Interviewer: What chemical problem does this site on a bacterial GRAM domain-containing protein pose?

Designer: Its strands and loops mix exposed hydrophobic side chains with polar groups. A binder has to cover the greasy parts while compensating any polar group it takes away from water.

Interviewer: The target sequence is: MKTPFQIDERLIKQGGANLQRGIETVGGQLYLTNQRLVFESHRLNVQTGAVIIPISKIVSVKACWTKFLNIIPLLPNSISVSTSDNQIYALVVFNRNEWLSAITAQRG

The starting design, a 69-residue minibinder, is: QFSDEEEFAAFMFQIMIQRIYRALKRGDRERARRIYDMFREFLQARGLEELERIFERIFDFVMEYVERQ

Modelled complex:
Amino acid sequence: MKTPFQIDERLIKQGGANLQRGIETVGGQLYLTNQRLVFESHRLNVQTGAVIIPISKIVSVKACWTKFLNIIPLLPNSISVSTSDNQIYALVVFNRNEWLSAITAQRG
Amino acid sequence: QFSDEEEFAAFMFQIMIQRIYRALKRGDRERARRIYDMFREFLQARGLEELERIFERIFDFVMEYVERQ
């Protein structure tokens, strides 16, 4: 993870992910720590392009369909992360039930 | 629940549809067809018949969507 770790922060899980960003899809790596959920794009500068979500700001995480153009449902292989500041992040992941369980465990 | 091979194919699904869409928007229908055929053959070679059928249906939807724009 290129984003600097915080004090007492430990990596729990990581994997390839695609982030839905408006009508675009951005490929990158998703990291779960004991403190944060972090998405780092393969092509964006980490300082300006990383999506950093403190676990304390996650209000829900649920399974959802992967969509194209926010219109066309593709496959049921995404997760949706909702935050307390009313942001919703949709990510295509591998083995999404493992991600749902891991994130829920850290929200504890 | 997907097997490892199904998980990889499902992850690639969105990427392939995105590439097809970009080609269609440029008017490059030949490239869109080549990408479609290549990924359909990938699915077929691995016996992923359900994903292949879904991919074909989505390709048809994307073709129609682009024509209406």

What kind of evidence do we have?

Designer: All structures and changes in binding here are computational predictions rather than experimental observations. Each trial mutates the reference, meaning the best binder so far, and is compared with it.

Interviewer: The first trial changes binder Phe11 to Met and Tyr65 to Ile. What do the originals touch?

Designer: Phe11, in helix 1, covers the target's Gly16, Ala17, Asn18, Val92 and Phe94, while Tyr65, in helix 3, rests on target Leu69. The predicted effect is negative, and the binder has no dependable placement. Losing flat aromatic surfaces may hurt, but either mutation could be responsible.

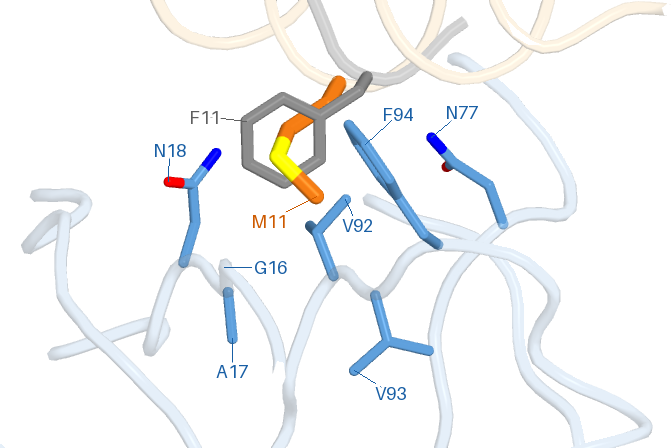
Binder Phe11 to Met, with the old side chain gray, the new one orange and target residues, including Asn18, Val92 and Phe94, blue. Each close-up shows one of several predicted models, with close polar atoms joined by dashes; the text counts only contacts that most of the models share.

Interviewer: What about Glu7 to Phe with Phe11 to Val?

Designer: Glu7, also in helix 1, lies against target Asn95 and hydrogen-bonds to its backbone. The predicted effect is strongly negative. No reliable complex emerges, but phenylalanine's side chain cannot make that bond, and valine is probably too short to replace a ring.

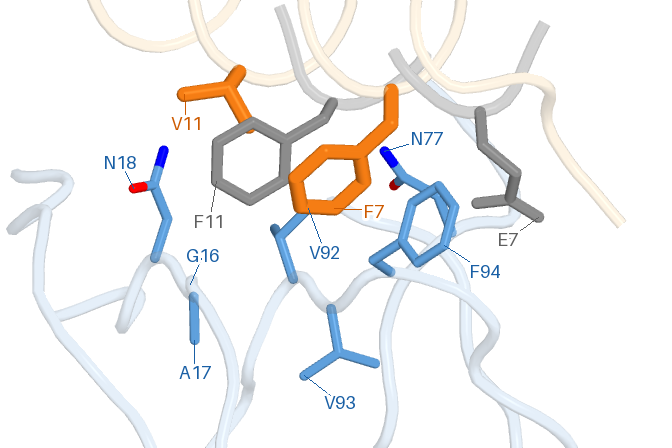
Phe11 to Val and Glu7 to Phe near target Asn18, Val92 and Phe94.

Interviewer: Suppose Phe11 to Val comes with Ile17 to Tyr instead.

Designer: Ile17, farther along helix 1, touches target Phe68. Again the predicted effect is strongly negative, with the binding geometry uncertain. Valine is the shared suspect, though tyrosine might also crowd the target.

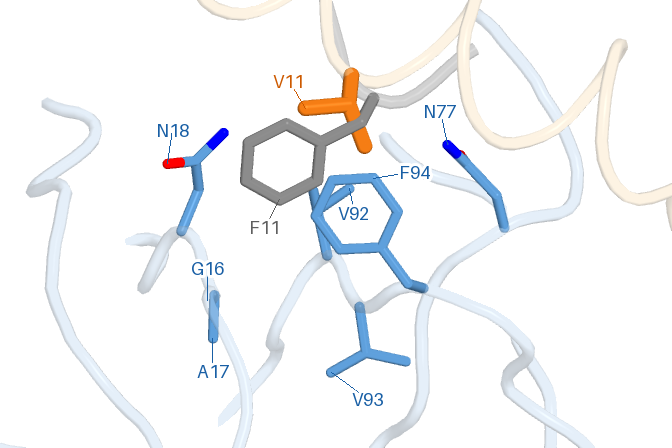
Phe11 to Val, overlaid on the reference pose, beside target Gly16, Ala17 and Phe94.

Interviewer: How do Phe13 to Met and Gln14 to Lys fare?

Designer: Both sit in helix 1. Phe13 contacts target Leu74 and Leu75; Gln14 hydrogen-bonds to target Asn18 and Thr25 and lies against Thr25, Thr66 and Leu74. The pair has a large negative predicted effect. The new contacts are unclear, but partly burying lysine's charge could be costly.

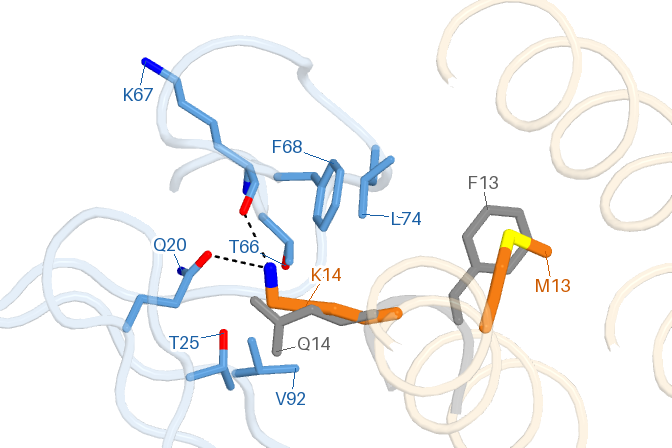
Gln14 to Lys and Phe13 to Met near target Thr25, Thr66 and Leu74.

Interviewer: And Glu7 to Phe with Ala10 to Asp?

Designer: Glu7 holds target Asn95, and a helical turn away, Ala10 has a backbone hydrogen bond with target Asn77. The predicted effect is strongly negative, without a trustworthy pose. Besides losing the glutamate's bond, the binder may be pushing a charge into a tight space.

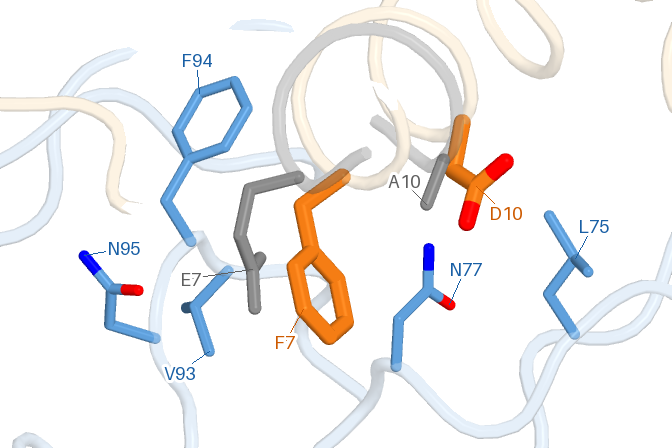
Glu7 to Phe and Ala10 to Asp beside target Asn77, Phe94 and Asn95.

Interviewer: What happens with Gln1 to Lys and Glu7 to Arg?

Designer: Gln1, in the binder's opening loop, only grazes target Asn97, while Glu7 has its bond to target Asn95. Here the predicted effect is strongly negative, and placement is uncertain. Arginine's side chain donates hydrogen bonds where glutamate's accepts them, a plausible mismatch.

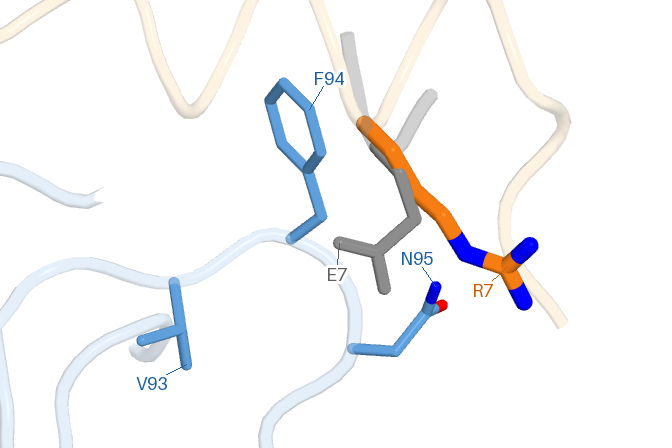
Glu7 to Arg beside target Val93, Phe94 and Asn95.

Interviewer: Next come Gln18 to Met, Ile54 to Phe and Val62 to Ser. Where are they?

Designer: Gln18, in helix 1, hydrogen-bonds to target Thr25 and touches Phe68. In helix 3, Ile54 brushes target Leu74 and Leu75, and Val62 scarcely reaches target Ile72. The predicted effect is positive, so all three enter the reference.

Met18 now meets target Glu24 and Phe68, Phe54 rests on target Leu74, and Ser62 touches target Phe68. Binder Arg22 gains a hydrogen bond to the target's Thr25 backbone, and binder Ile58 reaches target Phe68 and Ile72. Closer packing over this hydrophobic patch probably helps, though no mutation can take sole credit.

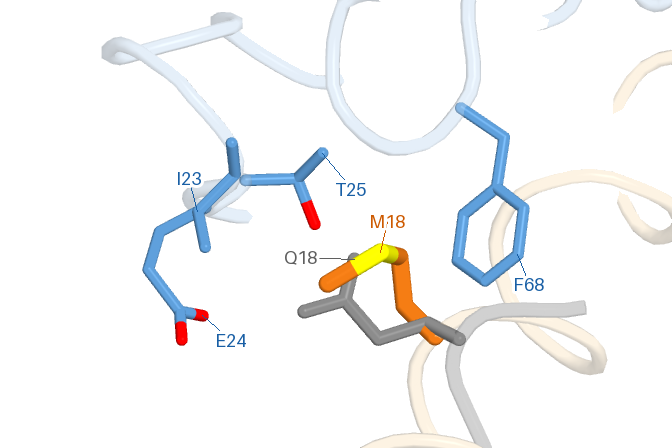
Gln18 to Met among target Ile23, Glu24, Thr25 and Phe68.

Interviewer: From there, what do Phe11 to Leu and Arg22 to Ala do?

Designer: Phe11's patch now includes target Val93, and Arg22 has a salt bridge with target Glu24 alongside its hydrogen bond. The predicted effect is strongly negative. With no convincing pose, I can only infer that alanine forfeits both polar links and that leucine substitutes poorly for a ring.

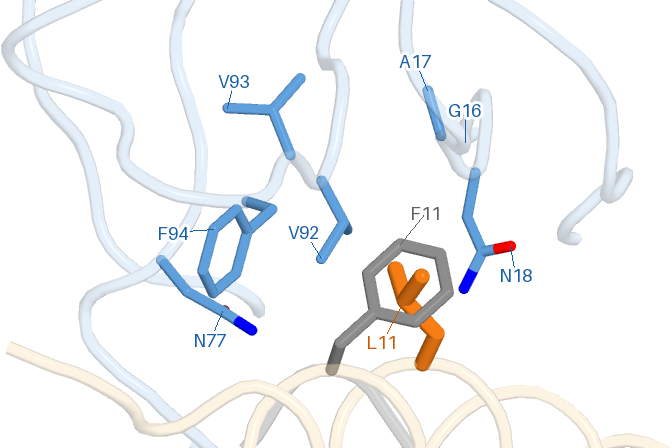
Phe11 to Leu near target Val92, Val93 and Phe94.

Interviewer: What of Phe11 to Asn, Ile15 to Val and Tyr65 to Phe?

Designer: Phe11 and its helix 1 neighbor Ile15 both touch target Asn18, and Tyr65 contacts target Leu69. A large negative effect is predicted, with the arrangement unresolved. Small, polar asparagine seems the likeliest cause, since the other mutations are conservative.

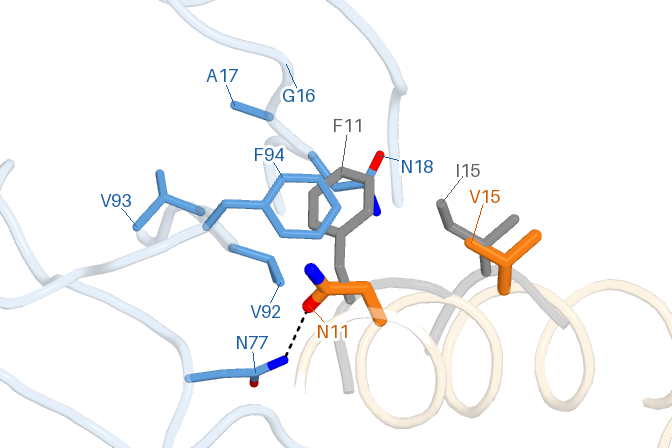
Phe11 to Asn and Ile15 to Val near target Asn18, Val92 and Phe94.

Interviewer: And Ala10 to Tyr with Tyr21 to Lys?

Designer: Ala10 adjoins target Asn77, while Tyr21, in helix 1, covers target Phe68 and Leu69. The predicted effect is strongly negative, and no pose is credible. Tyrosine may not fit in alanine's space, and lysine may cover those greasy residues poorly.

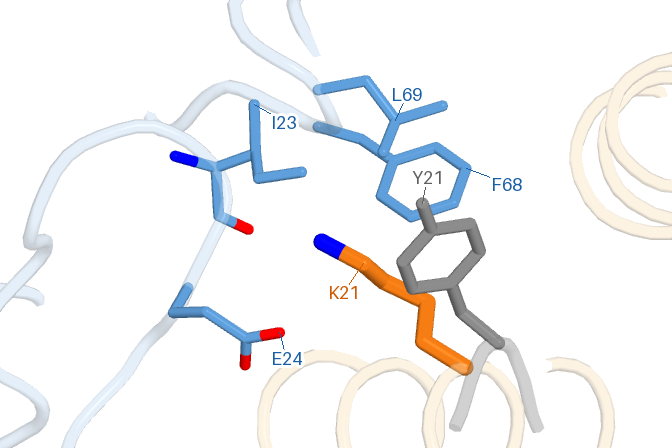
Tyr21 to Lys, overlaid on the reference pose, near target Phe68 and Leu69.

Interviewer: What if two rings gain hydroxyls, Phe11 to Tyr and Phe13 to Tyr?

Designer: Phe11 occupies the patch around target Val92, and Phe13 lies on target Leu74 and Leu75. The predicted effect is strongly negative, leaving no reliable contacts to inspect. Either hydroxyl could be costly if buried without a partner.

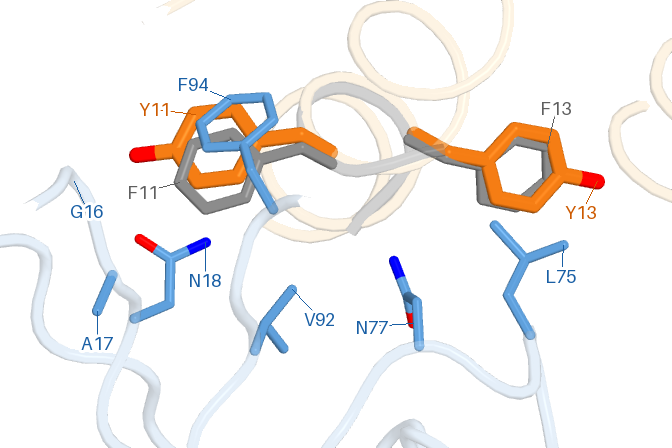
Phe11 to Tyr and Phe13 to Tyr near target Asn18, Leu75 and Phe94.

Interviewer: And Phe11 to Tyr with Gln14 to Leu?

Designer: Phe11 sits as before; Gln14 hydrogen-bonds to target Asn18 and touches Thr25, Thr66 and Leu74. The predicted effect is positive, and both mutations are carried forward.

Tyr11 keeps most of the ring's packing and hydrogen-bonds to target Asn18 and the Ala17 backbone. Leu14 fits against target Gln20, Thr25, Thr66 and Leu74, although binder Ser62 loses target Phe68. Tyrosine seems to take over glutamine's polar role while leucine supplies hydrophobic surface. This casts suspicion on Tyr13 in the previous trial, unless Tyr11 needs Leu14 beside it.

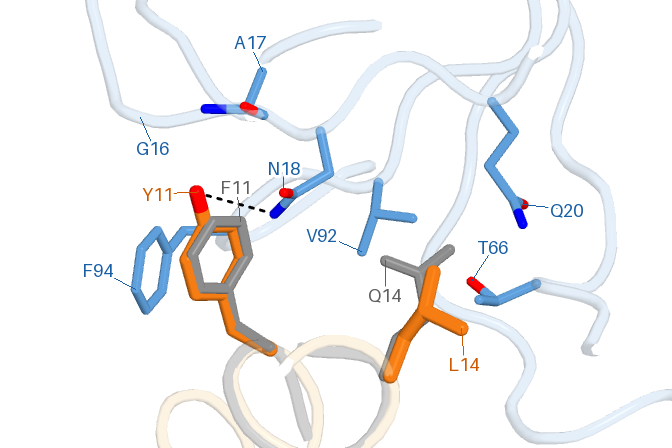
Phe11 to Tyr and Gln14 to Leu among target Ala17, Asn18, Gln20 and Thr66.

Interviewer: How about Ile17 to Leu and Ile58 to Val?

Designer: From helices 1 and 3, both touch target Phe68 and Leu74. This pair has a positive predicted effect and joins the reference. Both contacts persist for each, and Val58 adds target Ile72. Binder Leu14 and Ser62 gain target Phe68, and binder Phe61 reaches target Ile71. Subtle reshaping probably lets the helices settle more snugly.

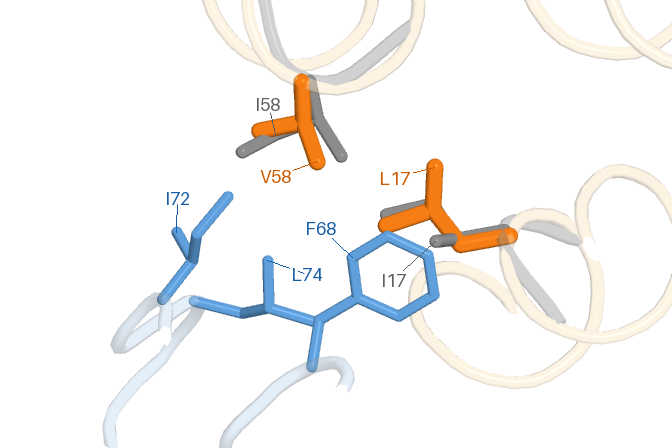
Ile58 to Val and Ile17 to Leu beside target Phe68, Ile72 and Leu74.

Interviewer: What follows from Glu7 to Asp and Phe54 to Asn?

Designer: Glu7 still bonds to the target's Asn95 backbone, and Phe54 covers target Leu74. The predicted effect is strongly negative. Asp7 keeps the bond and touches target Phe94, and Asn54 bonds to the target's Leu74 backbone, but binder Tyr11 loses its bond to target Asn18. The shorter acid may shift helix 1, and asparagine's new bond may not repay the lost hydrophobic cover.

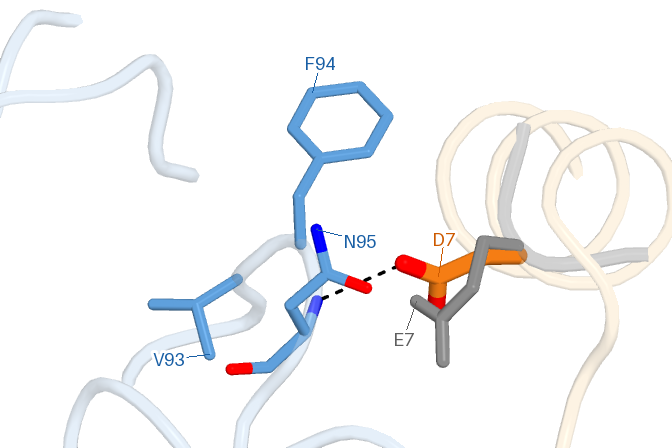
Glu7 to Asp beside target Val93, Phe94 and Asn95.

Interviewer: Then what about Phe8 to Val and Leu14 to His?

Designer: Phe8, in helix 1, leans on target Phe94; Leu14 contacts target Gln20, Thr66, Phe68 and Leu74. The predicted effect is about neutral, so the reference stays. Val8 hardly reaches Phe94, while His14 keeps similar packing and bonds to the target's Lys67 backbone. Target Asn18 loses its contact with binder Ile15 and touches Tyr11 without a hydrogen bond. Gains and losses may cancel.

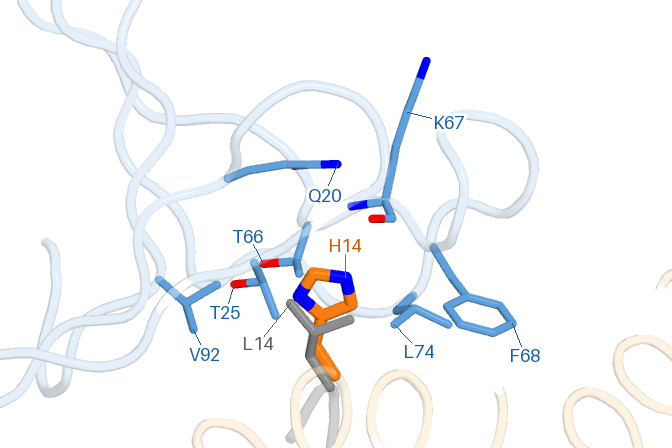
Leu14 to His among target Thr25, Thr66, Lys67 and Phe68.

Interviewer: Suppose Leu14 to His accompanies Asp4 to Pro and Glu7 to Asp.

Designer: Asp4, early in helix 1, has no lasting target contact; Glu7 and Leu14 have the partners just described. The predicted effect is negative. Pro4 makes no steady contact either, and Asp7 and His14 bond to the target backbone at Asn95 and Lys67 respectively. Binder Tyr11 again loses its Asn18 bond, but that also happens in the neutral trial, so I suspect the shortened acid or the proline.

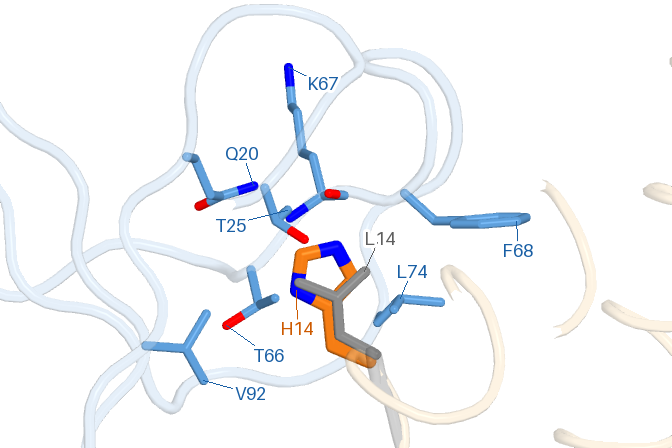
Leu14 to His near target Gln20, Lys67 and Leu74.

Interviewer: And Phe8 to Val, Leu51 to Ile and Phe54 to Asn?

Designer: The originals touch target Phe94, Leu75 and Leu74 respectively, the latter two from helix 3. A negative effect is predicted. Val8 makes only glancing contact, Ile51 makes none consistently, and Asn54 bonds to the target's Leu74 backbone. Binder Ala10 gains packing against target Asn77, but binder Phe61 loses target Ile71. Thinner hydrophobic coverage is the likely cost.

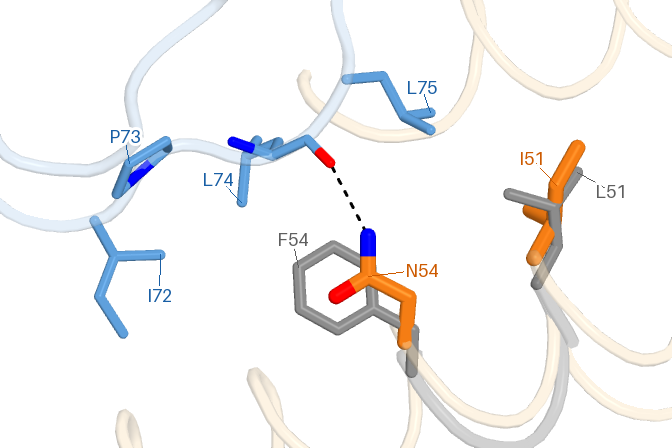
Phe54 to Asn and Leu51 to Ile beside target Pro73, Leu74 and Leu75.

Interviewer: What about Ala10 to Ser, Tyr11 to Trp and Phe13 to Met?

Designer: Ala10 bonds with target Asn77, Tyr11 with target Ala17 and Asn18, and Phe13 covers target Leu74 and Leu75. The predicted effect is strongly negative, with no dependable binding mode. Tryptophan lacks the hydroxyl and may be too bulky, although Met13 also appears in an earlier losing pair.

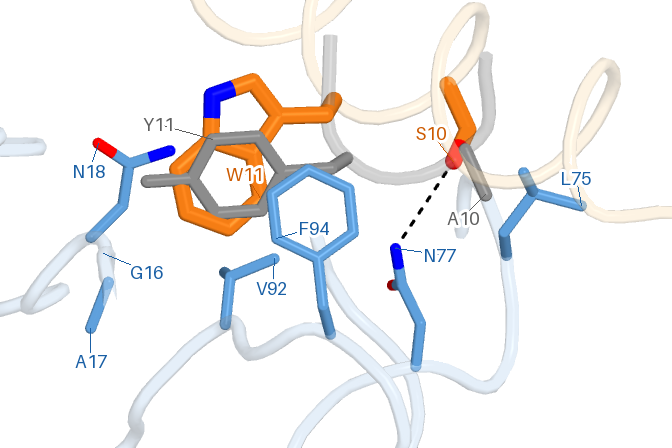
Tyr11 to Trp and Ala10 to Ser near target Ala17, Asn18 and Asn77.

Interviewer: Which design is best overall?

Designer: The one combining Phe11 to Tyr, Gln14 to Leu, Ile17 to Leu, Gln18 to Met, Ile54 to Phe, Ile58 to Val and Val62 to Ser. Against the start, the predicted effect is strongly positive, and the interface is modelled with confidence.

Its sequence is: QFSDEEEFAAYMFLIMLMRIYRALKRGDRERARRIYDMFREFLQARGLEELERFFERVFDFSMEYVERQ

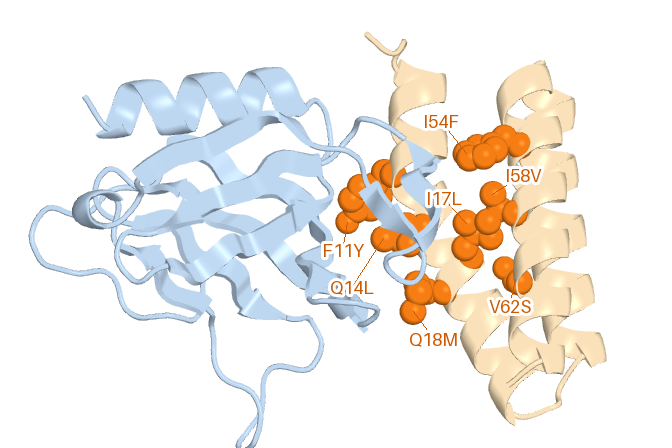
The final complex, with the target pale blue, the binder pale orange and side chains that differ from the start as orange spheres.

Interviewer: So what does this target want from a binder?

Designer: The predictions favor a six-membered aromatic ring at binder position 11, over target Gly16, Ala17 and Val92 through Phe94, preferably a hydrogen-bonding tyrosine paired with Leu14. They favor keeping binder Glu7 for target Asn95, small Ala10 beside target Asn77, and Arg22 for the target's Thr25 backbone.

The target's hydrophobic stretch from Phe68 to Leu75 is best covered by largely nonpolar side chains: binder Phe13, Leu14, Leu17, Met18 and Tyr21 in helix 1, with Leu51, Phe54, Val58, Phe61 and Tyr65 in helix 3.

Because the mutations come in groups, individual warnings are inferences. Still, the predictions argue against nonaromatic or oversized residues at binder position 11, replacing Glu7 or Phe13, lysine at 14, and trading the ring at 54 for a small polar side chain, even one that makes a hydrogen bond.